Fitting a helical minibinder to a polyketide cyclase family protein

The site on this target, a protein of the polyketide cyclase/dehydrase and lipid transport family, poses a mixed chemical problem. Greasy side chains need covering, but among them run loops with polar backbone, and charged residues line the edges. A binder must bury the grease without stranding the polar groups.

Target sequence: MVVYFECITKTSTPREEMFDRARNIDTHRASMAKSREEAIAGTTTGLITLGEEVTWRAWHFGVPLRMTNRITAMQAPEYFIDEQVRGPFKTFRNVHEFTADHTGCTMIDRIEFQAPFGLLGQLAEKLVLTKYLRKLIEERNRHLALVIAADT

Starting binder sequence: MKKLTSKEKERYELIIILFLLAAQNIISRYKPKIAAAKSDDDKEKIKEELLDELRELYDKFLKDFVGDDEDELREELREILEEIEKEVRRLR

Here is the predicted structure of the unmutated complex.
Amino acid sequence: MVVYFECITKTSTPREEMFDRARNIDTHRASMAKSREEAIAGTTTGLITLGEEVTWRAWHFGVPLRMTNRITAMQAPEYFIDEQVRGPFKTFRNVHEFTADHTGCTMIDRIEFQAPFGLLGQLAEKLVLTKYLRKLIEERNRHLALVIAADT
Amino acid sequence: MKKLTSKEKERYELIIILFLLAAQNIISRYKPKIAAAKSDDDKEKIKEELLDELRELYDKFLKDFVGDDEDELREELREILEEIEKEVRRLR
Repeated sequence: MVVYFECITKTSTPREEMFDRARNIDTHRASMAKSREEAIAGTTTGLITLGEEVTWRAWHFGVPLRMTNRITAMQAPEYFIDEQVRGPFKTFRNVHEFTADHTGCTMIDRIEFQAPFGLLGQLAEKLVLTKYLRKLIEERNRHLALVIAADT
Repeated sequence: MKKLTSKEKERYELIIILFLLAAQNIISRYKPKIAAAKSDDDKEKIKEELLDELRELYDKFLKDFVGDDEDELREELREILEEIEKEVRRLR
């Protein structure tokens, strides 16, 4: 069973700039200081691009989790897709879409995932895991939207 | 049986999903090693290493997240571990 949700982030930052921030490994690491997220393999600095992989290790409530994602599609500056190759989910896919508007950019993360293991994972998917993932992505995206003041 | 509040249900569900995610994370590291092993004896040795790591994860969860008066959560995690162990034993 696949769970789907979206996170919408509006920013005054131009689309091209937000596109590159969203795929910048260094900016992602900085945005998740509470989880102590580290890129430990693959493309570990700079801009990740089509076909490249990165392995993240992060701490959630004192538990270390690793996830290897690959960029499986990219059409700059409109969208890119990353998918789990190895990690804690059965499947995980995030479509990052970027739309320019008169005030800046609207970024939409479209997430599809399946929790591991049968019926118990399905219960957690519906209630708790979706809430937790949404919160994490929204926090990351809020940080990305604010980085322009420090980087520029 | 003890009736859980909405907040207690959410906490239990979060602990369970975190355990499932962490367990799958461990299993995914071992699956290629098991598949590549040359003999059934080697596969079983790697599976025993995997099972040991999963049991350590279970012990960590009991220590870090499960209070002395939370027998139902402890039992649920134990049952989940047992199901995961059955799946591990069936890996080839």

All structures and binding effects here are computed rather than measured, and could be mistaken.

The binder has three helices. The first runs across the site, from the target's Val128 and Lys131 to its Arg66. The second touches target Phe61 and Val63, and the third reaches target Phe117. Each design is made from, and compared with, the best so far, called the baseline. Replacements always refer to the binder.

From what the model says, L14A with F65V likely diminishes binding. Binder Leu14 and Phe65 both rest on target Phe61, and also touch target Val128 and Val63, respectively. The variant has no reliable placement. Shrinking both side chains probably leaves this hydrophobic patch poorly covered.

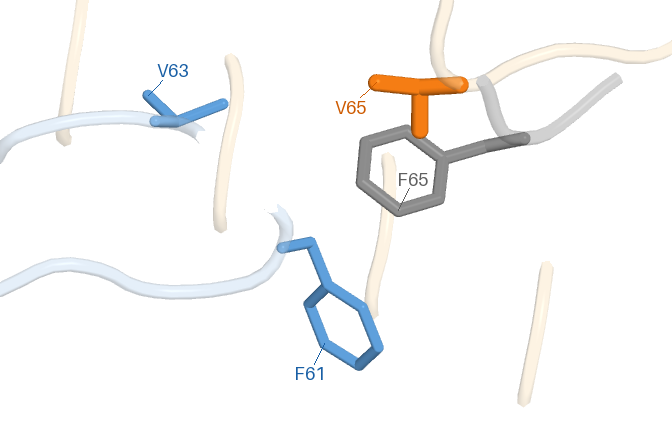
F65V near target Phe61 and Val63, with the old side chain gray, the new one orange and target residues blue. The close-ups each come from a single predicted structure, whose polar contacts are dashed; the description keeps to bonds found in a majority of the models.

Judged against the baseline, the predicted hold of the E10K and E13D variant is neither firmer nor looser. Lys10 gives up the salt bridge from Glu10 to target Lys131, while Asp13 trades target Val128 for the like-charged Glu125. These edge contacts appear to count for little.

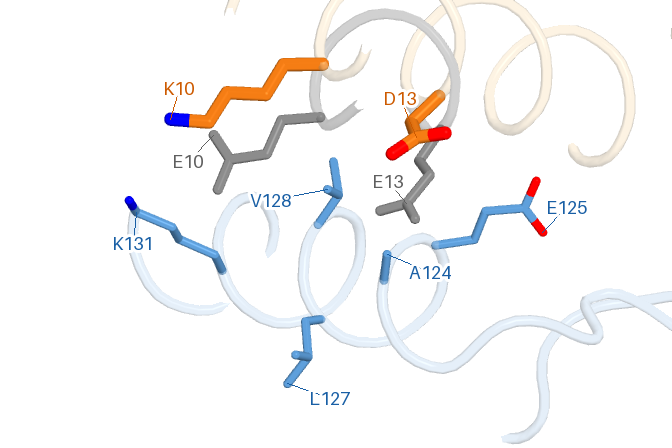
E13D and E10K near target Glu125, Val128 and Lys131.

Under Q24N and E83R, the interface is expected to become much stronger. Asn24 keeps the contacts Gln24 makes with target Pro88, Pro116 and Phe117, and adds a hydrogen bond to the Pro88 backbone. Being one carbon shorter may set its amide at a better distance. Arg83 only grazes target Leu119, where Glu83 has no lasting contact. Position 24 offers the likelier explanation, though neither replacement is tested alone. Both enter the baseline.

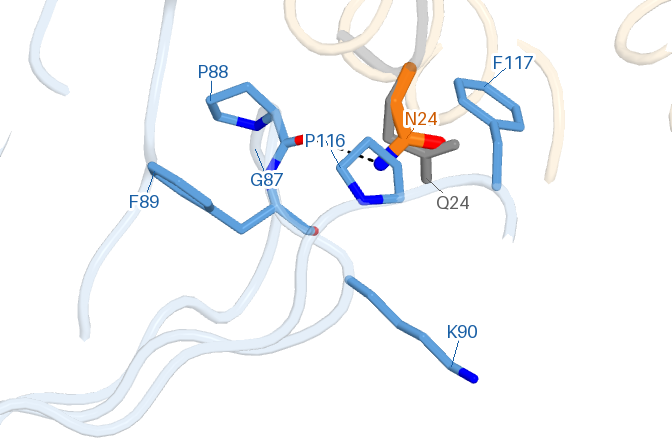
Q24N near target Pro88, Pro116 and Phe117.

For N25F with I84Y, the modelled consequence is that binding worsens sharply. Binder Asn25 hydrogen-bonds to the backbone of target Arg66, which phenylalanine's ring cannot do, and Ile84 lies against target Phe117. The model finds no convincing complex, perhaps because two bulky rings crowd these spots.

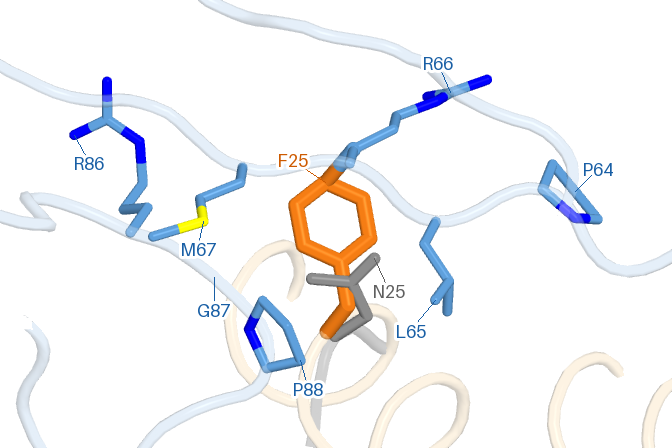
N25F near target Leu65, Arg66 and Pro88.

The model suggests that N24H with N25Q greatly diminishes binding. Both new side chains are polar, yet the variant cannot be placed with confidence. The asparagines they replace bond to the target backbone at Pro88 and Arg66, so length and geometry probably matter as much as polarity.

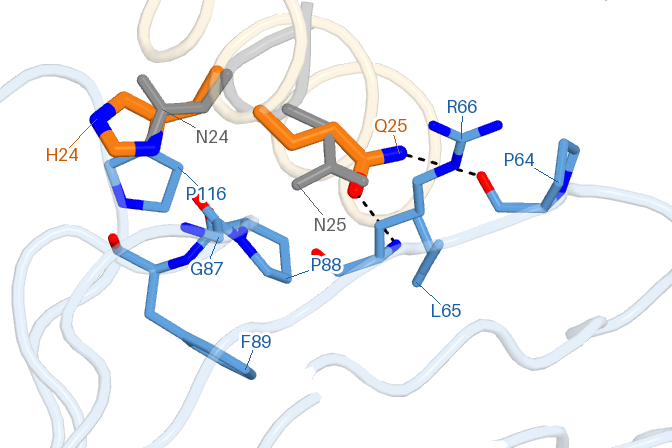
N24H and N25Q near target Arg66, Pro88 and Pro116.

Relative to the baseline, the E13Q and E87R variant's computed grip is about the same. Gln13 keeps target Val128 and adds Glu125. Arg87 packs against target Phe117 and bonds to its backbone, whereas Glu87 hardly reaches it. The added contacts bring no evident gain, so the baseline stands.

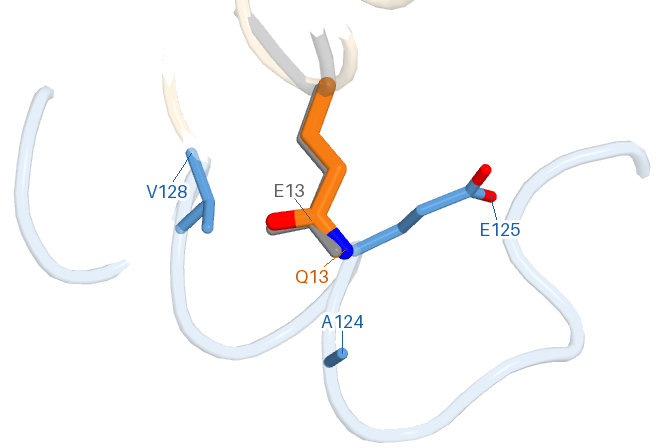
E13Q near target Glu125 and Val128.

With L18W and L21N, the interface is predicted to become far weaker. Binder Leu18 covers target Phe61 and Val63, and Leu21 nestles among target Leu65, Pro88, Phe89 and Pro116. No dependable pose remains. Tryptophan may be too large, and burying an amide in nonpolar surroundings is usually costly.

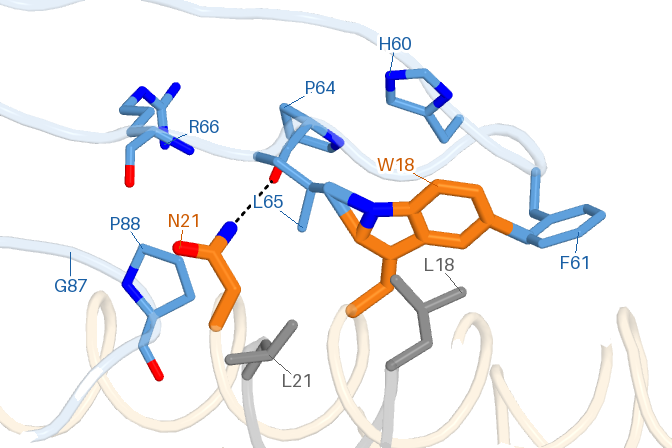
L21N and L18W near target Phe61, Leu65 and Pro88.

When L14M and N25D are made together, predicted binding improves. In this baseline Leu14 touches only target Val128, while the longer, flexible Met14 also reaches Phe61 and Tyr132. Asp25 loses contact with target Leu65, but keeps the bond to the Arg66 backbone and adds a salt bridge to its side chain. Binder Ser28 and Arg29 also come against target Arg86 and Arg66, respectively. Either replacement could account for the gain, and both are carried forward.

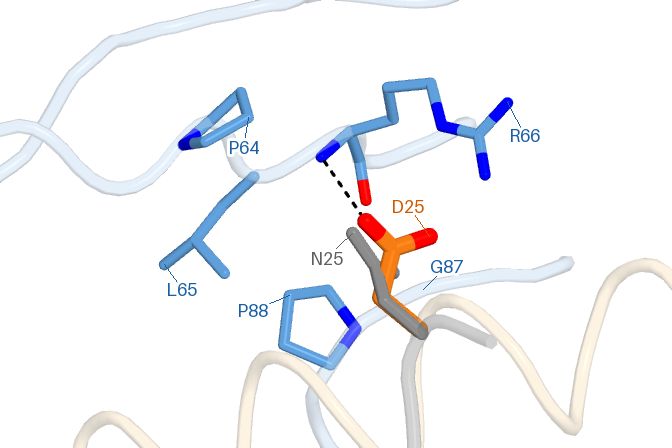
N25D near target Leu65, Arg66 and Pro88.

According to the model, L21I with D25F likely reduces binding severely. Isoleucine branches nearer the backbone than leucine and may fit less well against target Pro88, Phe89 and Pro116. Binder Phe25 can offer target Arg66 neither of aspartate's polar interactions. As with the earlier phenylalanine here, no trustworthy pose emerges.

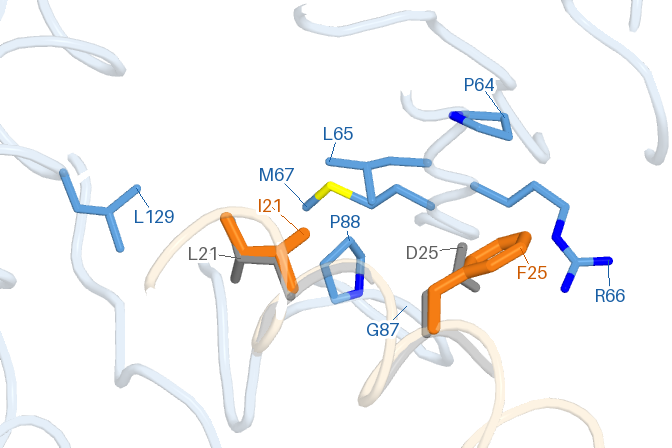
L21I and D25F laid onto the earlier design's pose, near target Leu65, Arg66 and Pro88.

Set beside the baseline, the R29V and I84V variant has a similar predicted hold. Binder Arg29 hydrogen-bonds to target Thr68 and the backbone of Arg66 and Arg86, but brings its positive charge near both arginines. Val29 simply leans on Arg86, which gains a salt bridge from binder Asp25 and a hydrogen bond from Ser28. Val84 still meets target Phe117. Losses and gains may cancel, and neither replacement is kept.

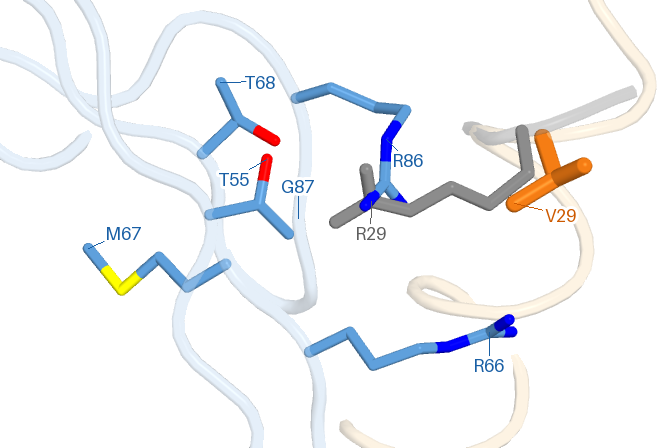
R29V near target Arg66, Thr68 and Arg86.

Under E13S and A23W, the modelled interface becomes much weaker. Ser13 retains target Val128 and adds Glu125. Trp23, despite its size, only brushes target Phe117, which Ala23 packs against, and binder Ser28 loses target Arg86. Since position 13 has tolerated other replacements, the tryptophan is the likelier cause.

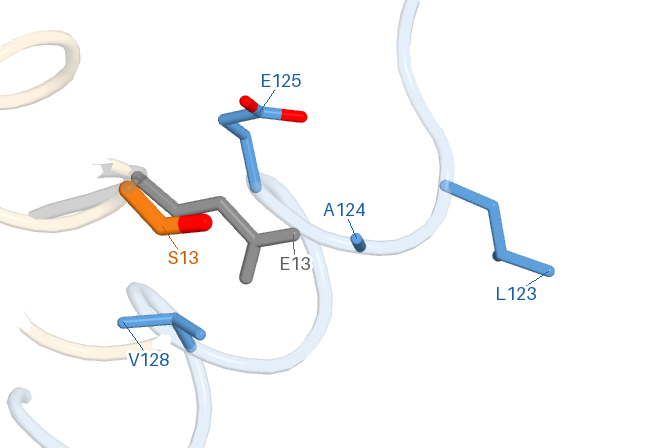
E13S near target Glu125 and Val128.

In the case of L21A with R29K, computed binding worsens greatly, leaving no credible pose. Lysine keeps the positive charge near the target's arginines with fewer hydrogen-bonding groups. Alanine is too short to fill leucine's place among target Pro88, Phe89 and Pro116, and that gap is plausibly the larger problem.

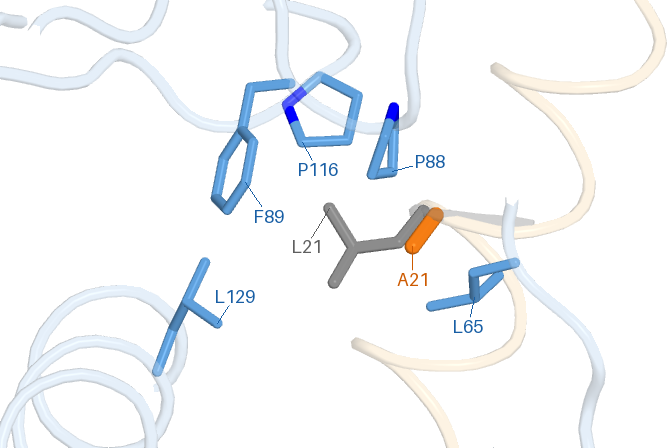
L21A near target Pro88, Phe89 and Pro116.

From what the model says, D25E with R29L likely weakens binding. Glu25 preserves the salt bridge to target Arg66 but loses the bond to its backbone, suggesting that charge alone is insufficient. Leu29 scarcely reaches Arg66 and makes none of arginine's hydrogen bonds. Farther off, binder Met14 slips from target Val128.

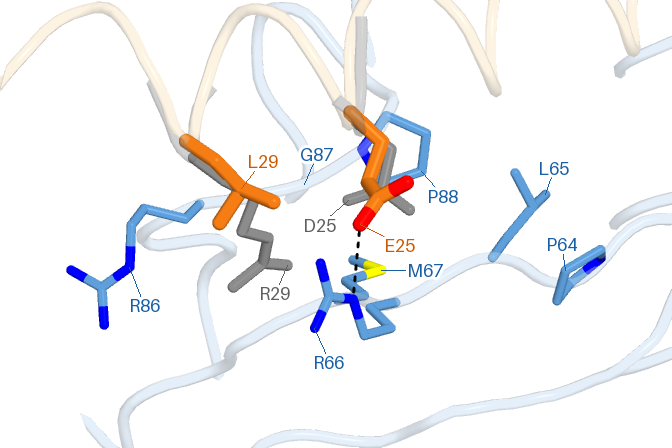
D25E and R29L near target Arg66, Arg86 and Pro88.

Judged against the baseline, the N24I and E87D variant's predicted hold is far looser, with no secure placement. Binder Asn24 by now bonds to the backbone of target Gly87, Pro88 and Phe89, and isoleucine's side chain can make no such bonds. Binder Glu87 only skims target Phe117, so position 24 probably explains more.

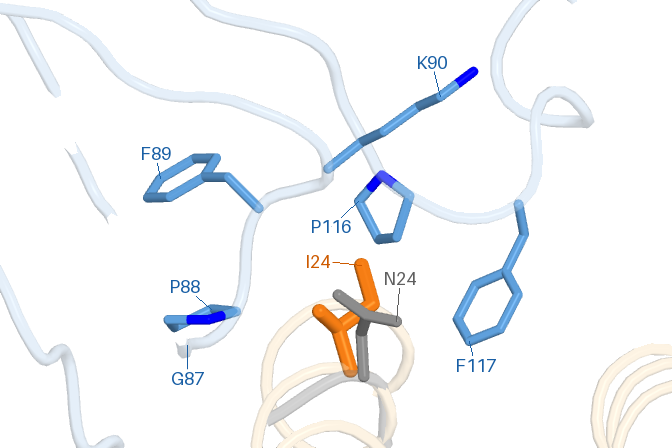
N24I laid onto the earlier design's pose, near target Gly87, Pro88 and Phe89.

With A23I and R29A, the interface is expected to weaken. Ile23 touches target Phe117 just as alanine does. Ala29 gives up arginine's hydrogen bonds and hardly meets target Arg86, while binder Ser28 loses its bond to the target Gly87 backbone. Valine at 29 gives up the same arginine bonds without a net penalty, so their loss is at best a partial explanation.

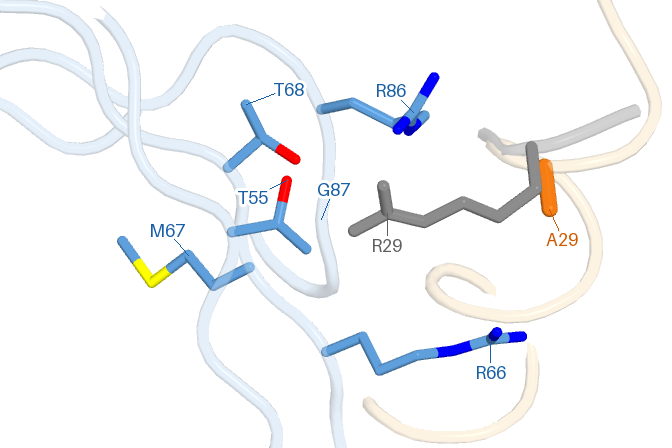
R29A near target Arg66, Thr68 and Arg86.

For L18M with S28N, the prediction is that binding worsens substantially. Met18 adds target His60 and Leu65 to leucine's contact with Phe61. Asn28 keeps serine's bond to the target Gly87 backbone but leaves Arg86, and binder Asn24 loses its bonds to target Gly87 and Phe89. Disturbing that network may cost more than the extra packing returns.

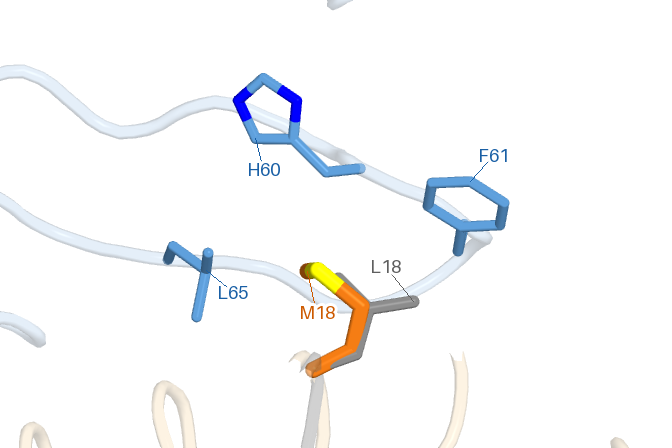
L18M near target His60, Phe61 and Leu65.

The model indicates that L20A with E76R likely enhances binding. Leu20 touches target Phe117 and Leu120, whereas Ala20 touches Phe117 and Leu119. Arg76 just reaches target Glu125, where Glu76 has no steady contact. Binder Arg83 now bonds to the Phe117 backbone and Glu87 packs against that residue, although Ala23 loses it. The smaller side chain may let this loop settle against the third helix, and the charge reversal may also help. Both replacements are kept.

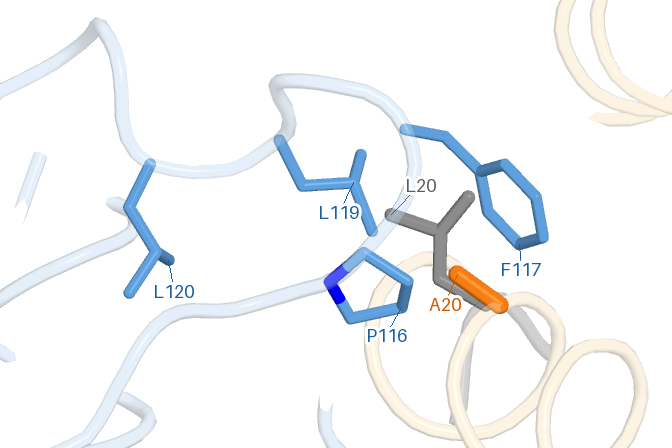
L20A near target Phe117, Leu119 and Leu120.

This last design is the best overall and is predicted to bind far better than the start, with a confidently modelled interface. It carries L14M, L20A, Q24N, N25D, E76R and E83R.

Final binder sequence: MKKLTSKEKERYEMIIILFALAANDIISRYKPKIAAAKSDDDKEKIKEELLDELRELYDKFLKDFVGDDEDELRERLREILERIEKEVRRLR

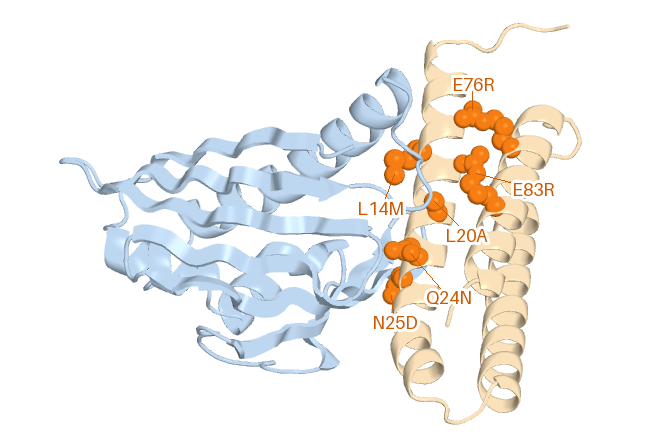
The final complex, with the target pale blue, the binder pale orange and side chains that differ from the start as orange spheres.

The predictions favor a hydrophobic stripe on the binder's first helix: methionine at 14 against target Phe61, Val128 and Tyr132, leucine at 18 against Phe61 and Val63, and leucine at 21 against Pro88, Phe89 and Pro116. Binder Phe65 supports this stripe at target Val63.

Beside it, they favor short polar side chains that meet target backbone: Asn24 at Gly87 through Phe89, Asp25 at Arg66, and Ser28 at Gly87. Asp25's salt bridge is absent from the final model, making its backbone bond the more consistent feature. Around target Phe117, the preferred arrangement has alanine at binder positions 20 and 23, with Arg83 and an aliphatic residue at 84 alongside. Binder positions 10 and 13 look permissive.

Because replacements come in pairs, individual preferences remain inferences. With that caution, the predictions argue against shrinking or reshaping binder Leu21, putting longer or nonpolar side chains at 24 and 25, and adding bulky rings at 18, 23 or 84.